Researcher: The target is a Rieske domain-containing protein from Geodermatophilaceae, with this sequence: MTCLSRRALFAATGSAAALVSLTACAGEPVRTSDATAPGDVVLPVADLPVGGAVELDVDGRRTLVTRPAEDDVRGWDAECPHQGCAVRALADGGLGCPCHGSAFDPATGDVLDGPAEEGLTPVALAVRGSDVVLG

The starting design is a 74-residue minibinder: SRLREVIRELRRIERWLERHAGIFSRELRLVRRYLRIMLKALSLPPERRERRMEAVKRAVEELKRAVRARLRRQ

Predicted structure:
């Protein structure tokens, strides 16, 4: 974790303090959810852009949540079937494993490229009102 | 060749999405990723090439469904 809060900006010392304080942003920490049972909230729909993907820890299970279309939300276990590395959500909306370069489709979970031989394990999700919930 | 037919279809979809890139920029990026994957698959052993081609075909069908759903909302 290398991203500083906005409040870290008030320091006036150091020539690059504003730059370092303002722009030293790394990715957010892995988001967590305590969801364990069907109907438990995983994340708000507003936090999941259409065509996007969110990484989170759902009760200790690394989970990828994707949104291929406005009313279409999918869940995938982030464990890469090749050697167990955590699959990441990519900026282009795809899913990729950083360890050996396996690529997965966010809508189907199928392996599209790399050494993995099978797709990601589905995690059942549904949309209920303004929330993504366990299915 | 069946793989080259998939590549031609992806290029047709790419051209359509380019004409609508302001609306479908994410879909365009995905199609370009599928194209790179299919071009790489030309070098794979036949069985692996077939599996990759089938996975991309399924991904393309999901992408088409998503595009149609967005057009219905317009």
């Amino acid at each position: 974790m290398t991203c500083l809060s906005r409040r870290a900006l008030f320091a006036a010392t150091g020539s690059a303090a504003a730059l370092v304080s303002l722009t030293a942003c790394a990715g957010e920490p892995v988001r967590t959810s305590d969801a364990t049972a069907p109907g438990d909230v995983v994340l708000p729909v507003a936090d999941l852009p259409v065509g996007g993907a969110v990484e989170l820890d759902v009760d200790g299970r690394r989970t990828l949540v994707t949104r291929p279309a406005e009313d279409d939300v999918r869940g995938w276990d982030a464990e890469c079937p090749h050697q167990g590395c955590a699959v990441r959500a990519l900026a282009d909306g795809g899913l990729g494993c950083p360890c050996h370069g396996s690529a997965f489709d966010p809508a189907t979970g199928d392996v599209l490229d790399g050494p993995a031989e099978e797709g990601l394990t589905p995690v059942a999700l549904a949309v209920r009102g303004s929330d993504v919930v366990l299915g | 060749s069946r793989l080259r037919e998939v590549i031609r279809e992806l290029r047709r979809i790419e051209r359509w999405l380019e004409r609508h890139a302001g609306i479908f920029s994410r879909e365009l990026r995905l199609v370009r990723r599928y194209l790179r994957i299919m071009l790489k698959a030309l070098s794979l052993p036949p069985e692996r090439r077939e599996r990759r081609m089938e996975a991309v075909k399924r991904a393309v069908e999901e992408l088409k469904r998503a595009v149609r759903a967005r057009l219905r909302r317009q």

How does it sit on the target?

Modeller: All the structures and binding effects here are computed, and would need experiments to confirm them. The binder presents its second and third helices to a largely acidic surface. Its Lys40 forms a salt bridge with target Asp113, Arg48 and Arg51 with target Glu117, Arg58 with target Asp110, and Arg65 with target Asp72. Binder Glu62 pairs with target Arg74. Amid these charges, binder Tyr34, Ile37 and Arg52 gather around the target's Leu112.

Researcher: The first step edits the binder with Val56Glu. How does it fare?

Modeller: It scores far below the start. Binder Val56, on helix 3, lightly brushes target Leu112, and with glutamate there the binder has no reliable placement. A carboxylate probably sits badly beside a leucine on an already acidic surface.

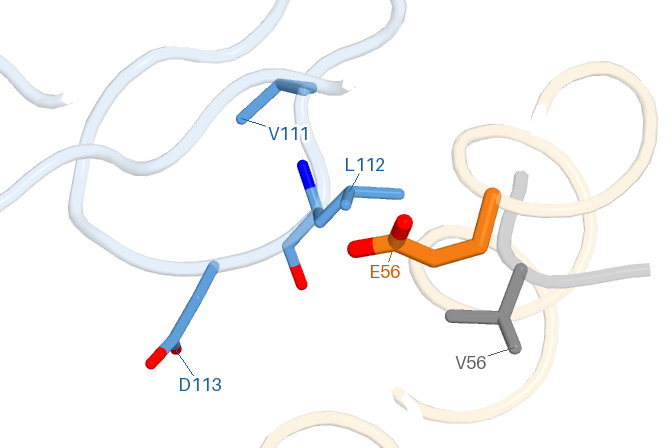
Val56Glu near target Val111, Leu112 and Asp113, with the old side chain in gray, the new one in orange and target residues in blue. Here and below, any dashes link polar atoms that lie close in one sampled model; the text goes by what most predictions agree on, which may be fewer bonds.

Researcher: What about Leu30Lys, on helix 2?

Modeller: Predicted binding is much weaker. The leucine only grazes target Asp92 and Gly94. Lysine might seem a natural partner for that aspartate, but the variant settles into no dependable pose, so a positive charge alone appears insufficient here.

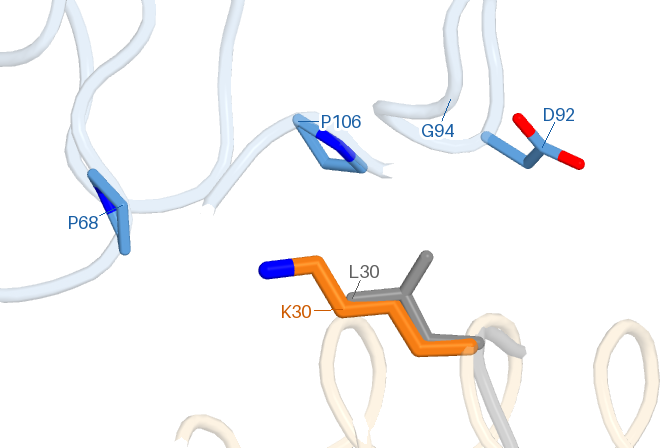
Leu30Lys beside target Asp92, Gly94 and Pro106.

Researcher: And Ile37Met/Glu62Lys?

Modeller: The pair scores far below the start. Binder Ile37 rests against target Leu112 and Asp113, while binder Glu62 lies near both Arg74 and Asp72 of the target. Methionine is more flexible than isoleucine, and lysine could trade attraction to the arginine for repulsion. The new arrangement is uncertain, and either edit could be responsible.

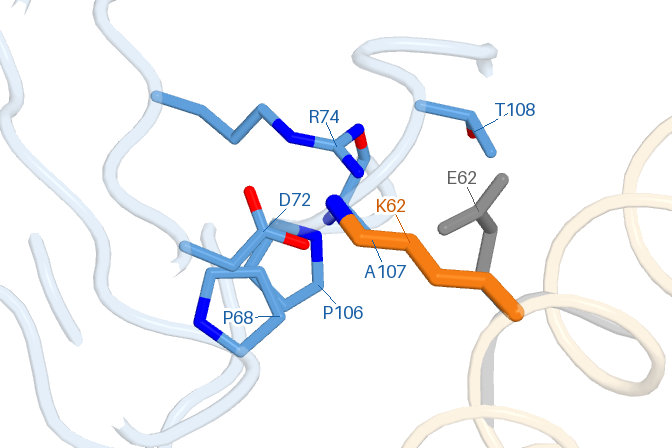
Glu62Lys with target Asp72, Arg74 and Ala107.

Researcher: What happens with Arg52His/Arg65Tyr, both on helix 3?

Modeller: That design is predicted to bind far more weakly. Binder Arg52 lies against target Val111 and Leu112 and hydrogen-bonds to the backbone of target Gly114 and Ala116. Histidine probably cannot span that distance, and tyrosine cannot replace binder Arg65's salt bridge to target Asp72. No clear binding mode emerges.

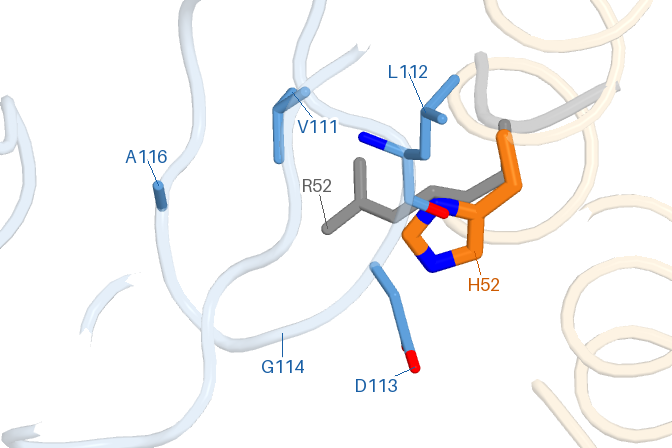
Arg52His alongside target Leu112, Gly114 and Ala116.

Researcher: How does Tyr34His/Ala59His compare?

Modeller: It falls far below the starting design. Both original residues meet target Asp105, Tyr34 through a hydrogen bond and Ala59 through close packing. Two histidines may crowd that spot or cover target Leu112 less well, though the variant's position is too uncertain to tell.

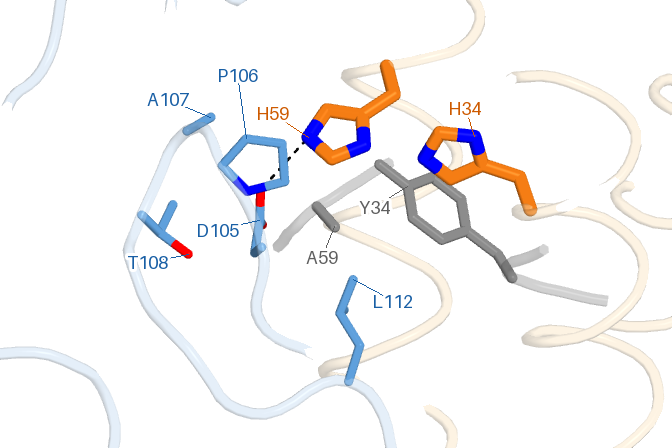
Tyr34His/Ala59His around target Asp105, Ala107 and Leu112.

Researcher: Next is Arg51Phe/Glu62Tyr.

Modeller: This scores below the start. It removes the salt bridges from binder Arg51 to target Glu117 and from binder Glu62 to target Arg74. Either loss could matter, and there is no trustworthy pose to show what the aromatic rings do instead.

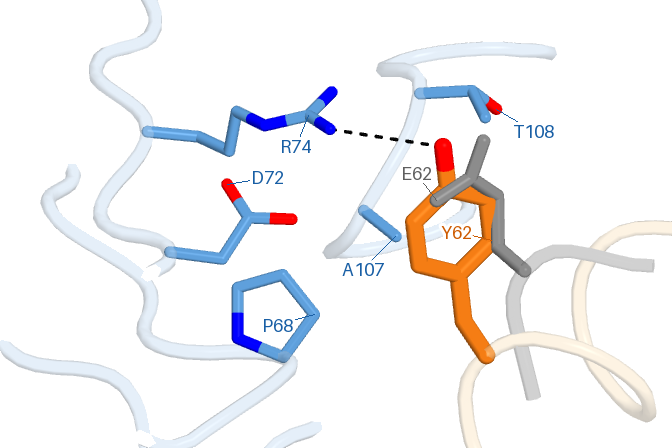
Glu62Tyr near target Pro68, Asp72 and Arg74.

Researcher: What does Lys40Asn/Arg48Ser do?

Modeller: Binding is predicted to be weaker, so the start remains the best design so far. Binder Lys40 and Arg48 pair with target Asp113 and Glu117, respectively. Short, neutral replacements presumably give up that attraction, and the variant cannot be placed with confidence.

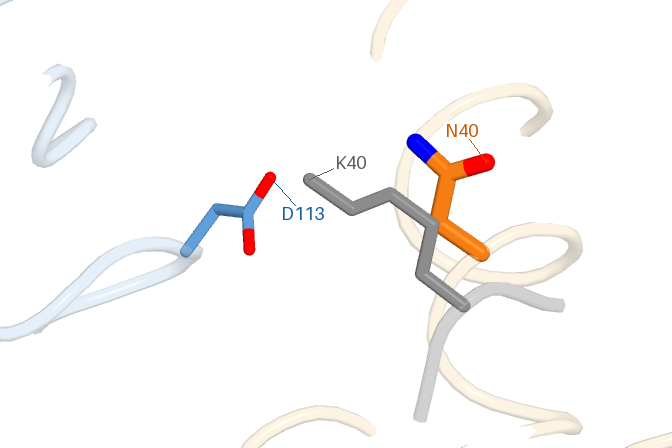
Lys40Asn next to target Asp113.

Researcher: And Leu30Arg/Glu62Tyr?

Modeller: It scores above the start, and both edits are carried forward. Where leucine made only glancing contact, binder Arg30 lies against target Asp92 and Gly93 and hydrogen-bonds to the backbone of target Gly51 and Asp92. Its broad guanidinium group can reach several acceptors at once, which may distinguish it from lysine. Binder Tyr62 keeps the contact with target Ala107, adds target Pro68 and hydrogen-bonds to target Arg74, while removing a negative charge near target Asp72.

Elsewhere, binder Arg52 gains a salt bridge to target Asp113 but loses its bond to target Gly114. Binder Tyr34 loses its bond to target Asp105, and binder Arg26 its packing against target Gly51. Neither edit can take sole credit, especially since the same tyrosine was part of a lower-scoring pair.

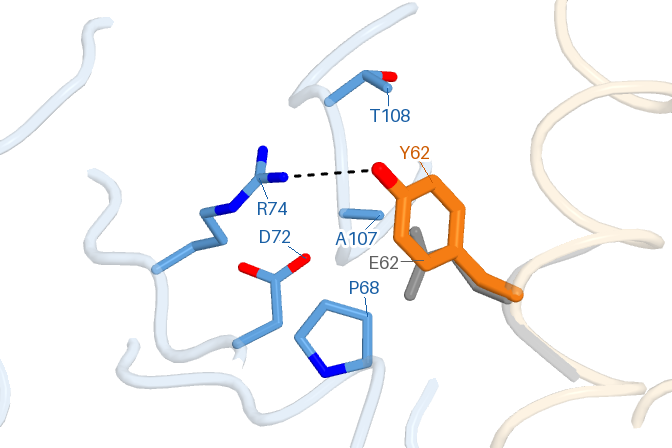
Glu62Tyr among target Pro68, Asp72, Arg74 and Ala107.

Researcher: What about Phe24Val, in a binder loop?

Modeller: It is predicted to bind more tightly and becomes the best design so far. Neither phenylalanine nor valine makes lasting contact with the target, so the contacts do not explain the gain.

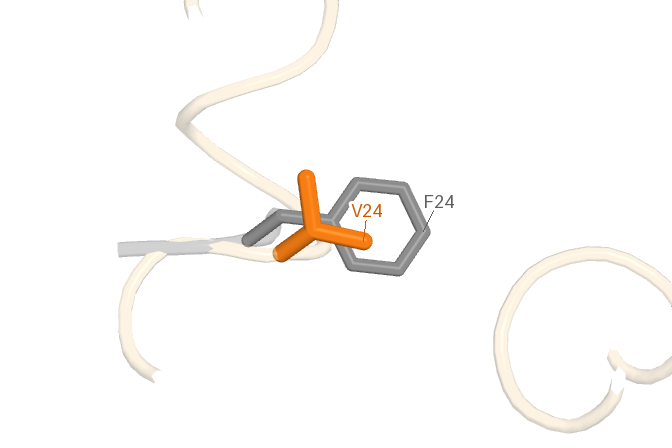
Phe24Val, with no target residue near enough to be drawn.

Researcher: How does Arg26Gln/Ala55Ile fare on that background?

Modeller: It scores far below it. In the best design so far, binder Arg26 hydrogen-bonds to the backbone of target Val50 and leans on target Asp92. Binder Ala55 skims target Asp105 and the stretch from Asp110 to Leu112. Glutamine may lack the reach, or isoleucine may be too bulky, but the variant yields no convincing complex.

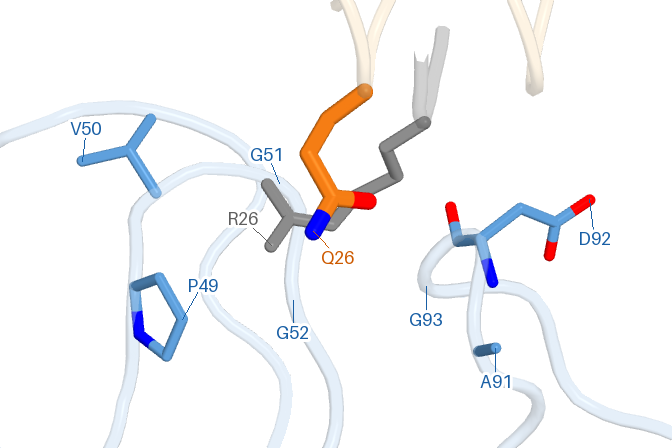
Arg26Gln facing target Val50, Gly51 and Asp92.

Researcher: And Tyr34Met by itself?

Modeller: Modelled binding is weaker. Binder Tyr34 packs against target Leu112, whereas methionine finds no stable contact. Binder Tyr62 also loses touch with target Pro68. New contacts from binder Arg52, Ala55 and Ala59 to target Gly114, Asp110 and Asp105, respectively, do not compensate. Since the tyrosine's hydrogen bond was already gone, its value probably lies in the rigid ring.

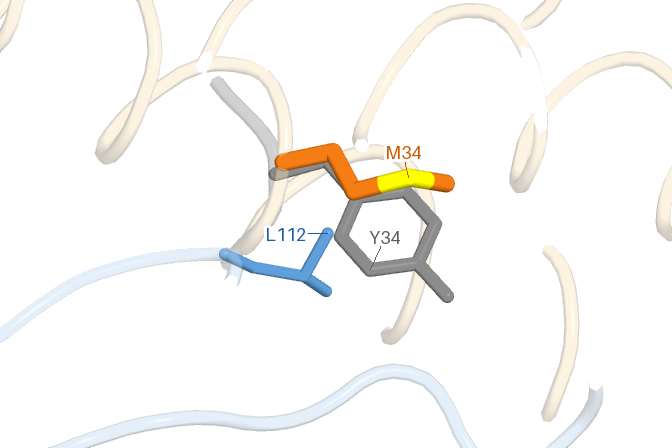
Tyr34Met beside target Leu112.

Researcher: What comes of Arg33Ile/Ala55Ile?

Modeller: That step scores far below the best design so far. Binder Arg33, initially bonded to the backbone of target Leu95, now forms a salt bridge with target Asp92, which isoleucine cannot make. The variant's placement is unresolved. Ala55Ile has appeared in two large drops, but each also removed an arginine, so its own effect is unknown.

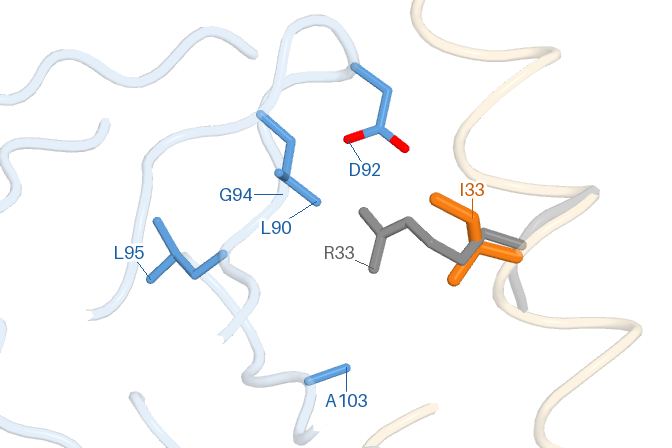
Arg33Ile near target Leu90, Asp92 and Leu95.

Researcher: How about Arg30Met/Ala55Met?

Modeller: It is expected to bind much more weakly. Methionine cannot reproduce binder Arg30's hydrogen bonds to the backbone of target Gly51 and Asp92. At binder position 55, it adds bulk where alanine already brushes the target. Either change might explain why no reliable pose appears.

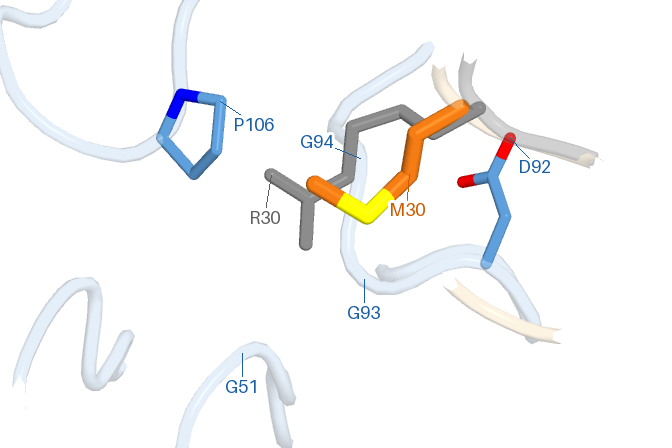
Arg30Met with target Gly51, Asp92 and Gly93.

Researcher: And Arg48Asn/Tyr62Phe?

Modeller: This lands far below the best design so far. Binder Arg48 by now has only marginal contact with target Glu117, though its charge may still help at a distance. Phenylalanine keeps the ring of binder Tyr62 but lacks the hydroxyl for bonding to target Arg74. That hydroxyl may matter, but with paired edits and an uncertain pose this remains an inference.

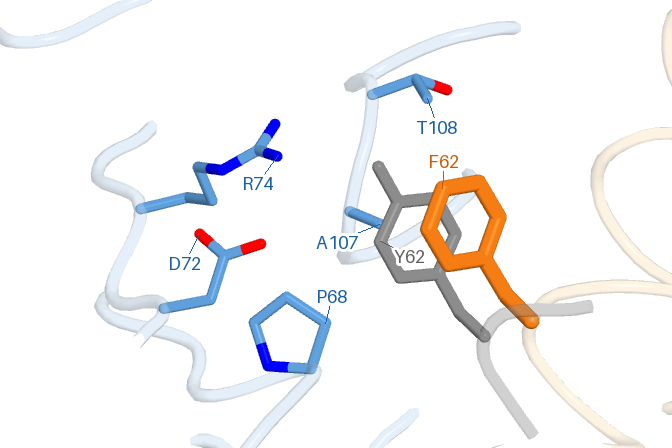
Tyr62Phe alongside target Pro68, Arg74 and Ala107.

Researcher: What is the result for Arg51Asn/Tyr62Met?

Modeller: Much weaker predicted binding. Binder Asn51 has no consistent target contact, so the salt bridge to target Glu117 disappears. Binder Met62 still packs against target Pro68 and Ala107 but makes no hydrogen bond to target Arg74. Although binder Arg52 regains its bond to target Gly114, the lost polar contacts seem to count for more.

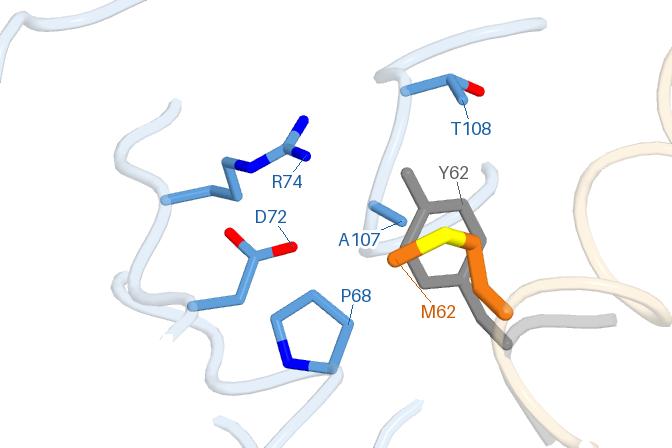
Tyr62Met among target Pro68, Arg74 and Ala107.

Researcher: Next comes Arg29Glu/Ile37Asp, on helix 2.

Modeller: It scores far below the best design so far. Binder Arg29 just reaches target Ala91 and Asp92, and binder Ile37 covers target Leu112 and Asp113. Each edit would put an acid near an aspartate, and the second also removes hydrophobic surface. Repulsion and lost packing are plausible reasons for the lack of a defined pose.

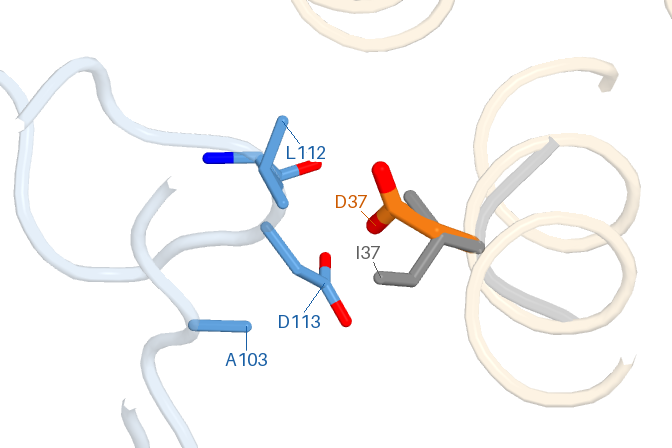
Ile37Asp near target Ala103, Leu112 and Asp113.

Researcher: What about Arg52Lys/Val56Lys?

Modeller: The variant is predicted to bind far more weakly. Binder Arg52 rests on target Leu112, with binder Val56 at that leucine's edge. Lysine keeps the charge at the first position but changes the shape, and at the second it brings charge to a nonpolar contact. Either could disturb the patch, and the new contacts cannot be assigned reliably.

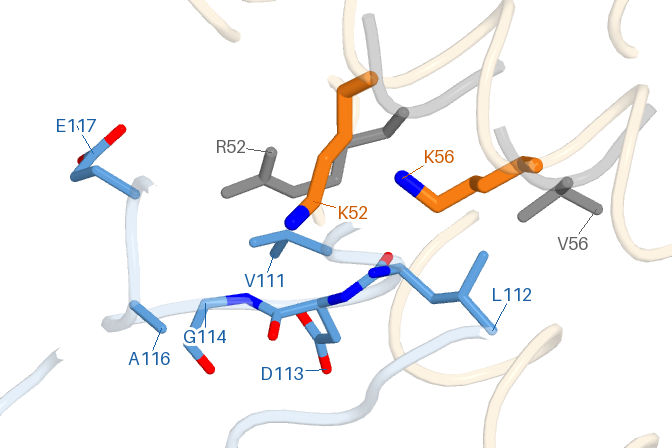
Arg52Lys/Val56Lys around target Leu112, Asp113 and Glu117.

Researcher: And Leu10Ile/Leu39Glu, on helices 1 and 2?

Modeller: It scores far above the best design so far, and both edits are kept. Neither position holds a contact with the target, before or after. Elsewhere, binder Val56 now packs against target Leu112, binder Tyr62 hydrogen-bonds to target Asp72, and binder Ala66 meets target Ala69. The edits may adjust how the helices sit together, but the contacts reveal neither the mechanism nor which edit matters.

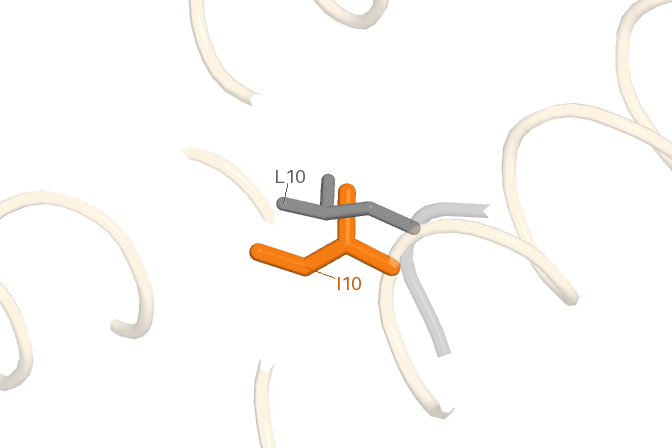
Leu10Ile, with no target residue within drawing range.

Researcher: How does Val56Lys/Ala66Ile do from there?

Modeller: Computed binding is far weaker, so neither edit stays. Binder Val56 and Ala66 make compact nonpolar contacts with target Leu112 and Ala69. Charge at the first or extra bulk at the second could spoil that fit, and the variant has no well-defined position on the target.

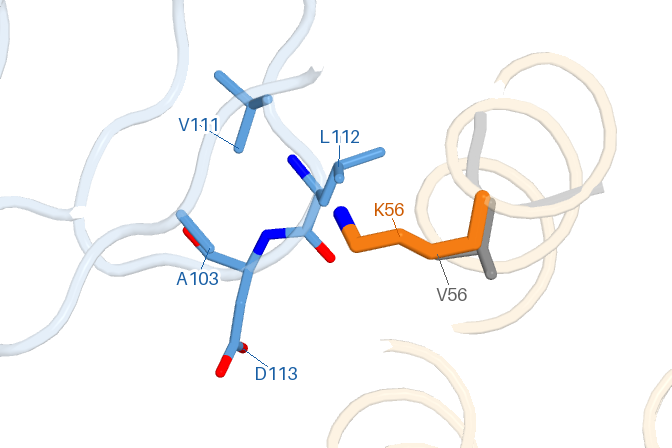
Val56Lys beside target Val111, Leu112 and Asp113.

Researcher: Which design is best overall?

Modeller: The one carrying Leu10Ile/Phe24Val/Leu30Arg/Leu39Glu/Glu62Tyr. It scores far above the start, and its interface is predicted with confidence. Its sequence is: SRLREVIREIRRIERWLERHAGIVSRELRRVRRYLRIMEKALSLPPERRERRMEAVKRAVEYLKRAVRARLRRQ

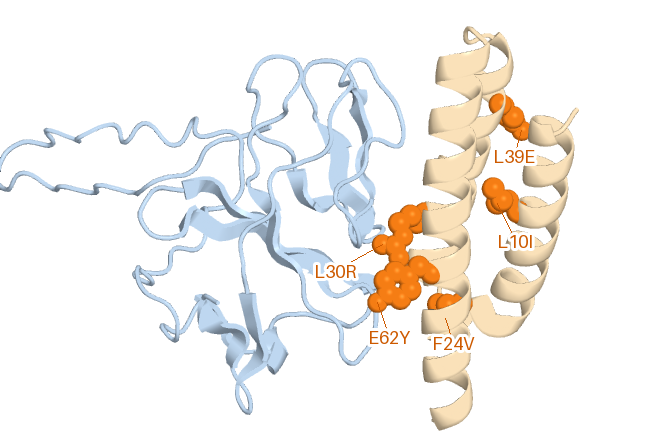
The whole final complex, with the target in pale blue, the binder in pale orange and side chains that differ from the start as orange spheres.

Researcher: So what does this target want from a binder?

Modeller: The predictions favor nonpolar packing around target Leu112, surrounded by long, positive side chains. On the binder, that means an aromatic ring at 34, isoleucine at 37, valine at 56 and arginine at 52, which also reaches target Glu117 and the backbone of target Ala116. Binder Arg33, Lys40, Arg51 and Arg58 pair with target Asp92, Asp113, Glu117 and Asp110, respectively.

They also favor arginines at binder positions 26 and 30, which bond to the target backbone at Val50, Asp92 and Gly93. Tyrosine at binder position 62 combines packing against target Pro68, Ala69 and Ala107 with a hydrogen bond to target Asp72. Binder Ala66, Arg70 and Arg73 extend the interface to target Ala69, Val50 and Glu70.

Designs score lower when they put charge at binder positions 37 or 56, replace the interface arginines, or enlarge the alanines at 55, 59 or 66, though most of that evidence comes from paired edits. Positions away from the interface deserve attention too, since the predictions favor binder Val24 and the combination of Ile10 and Glu39 without any steady target contact from them.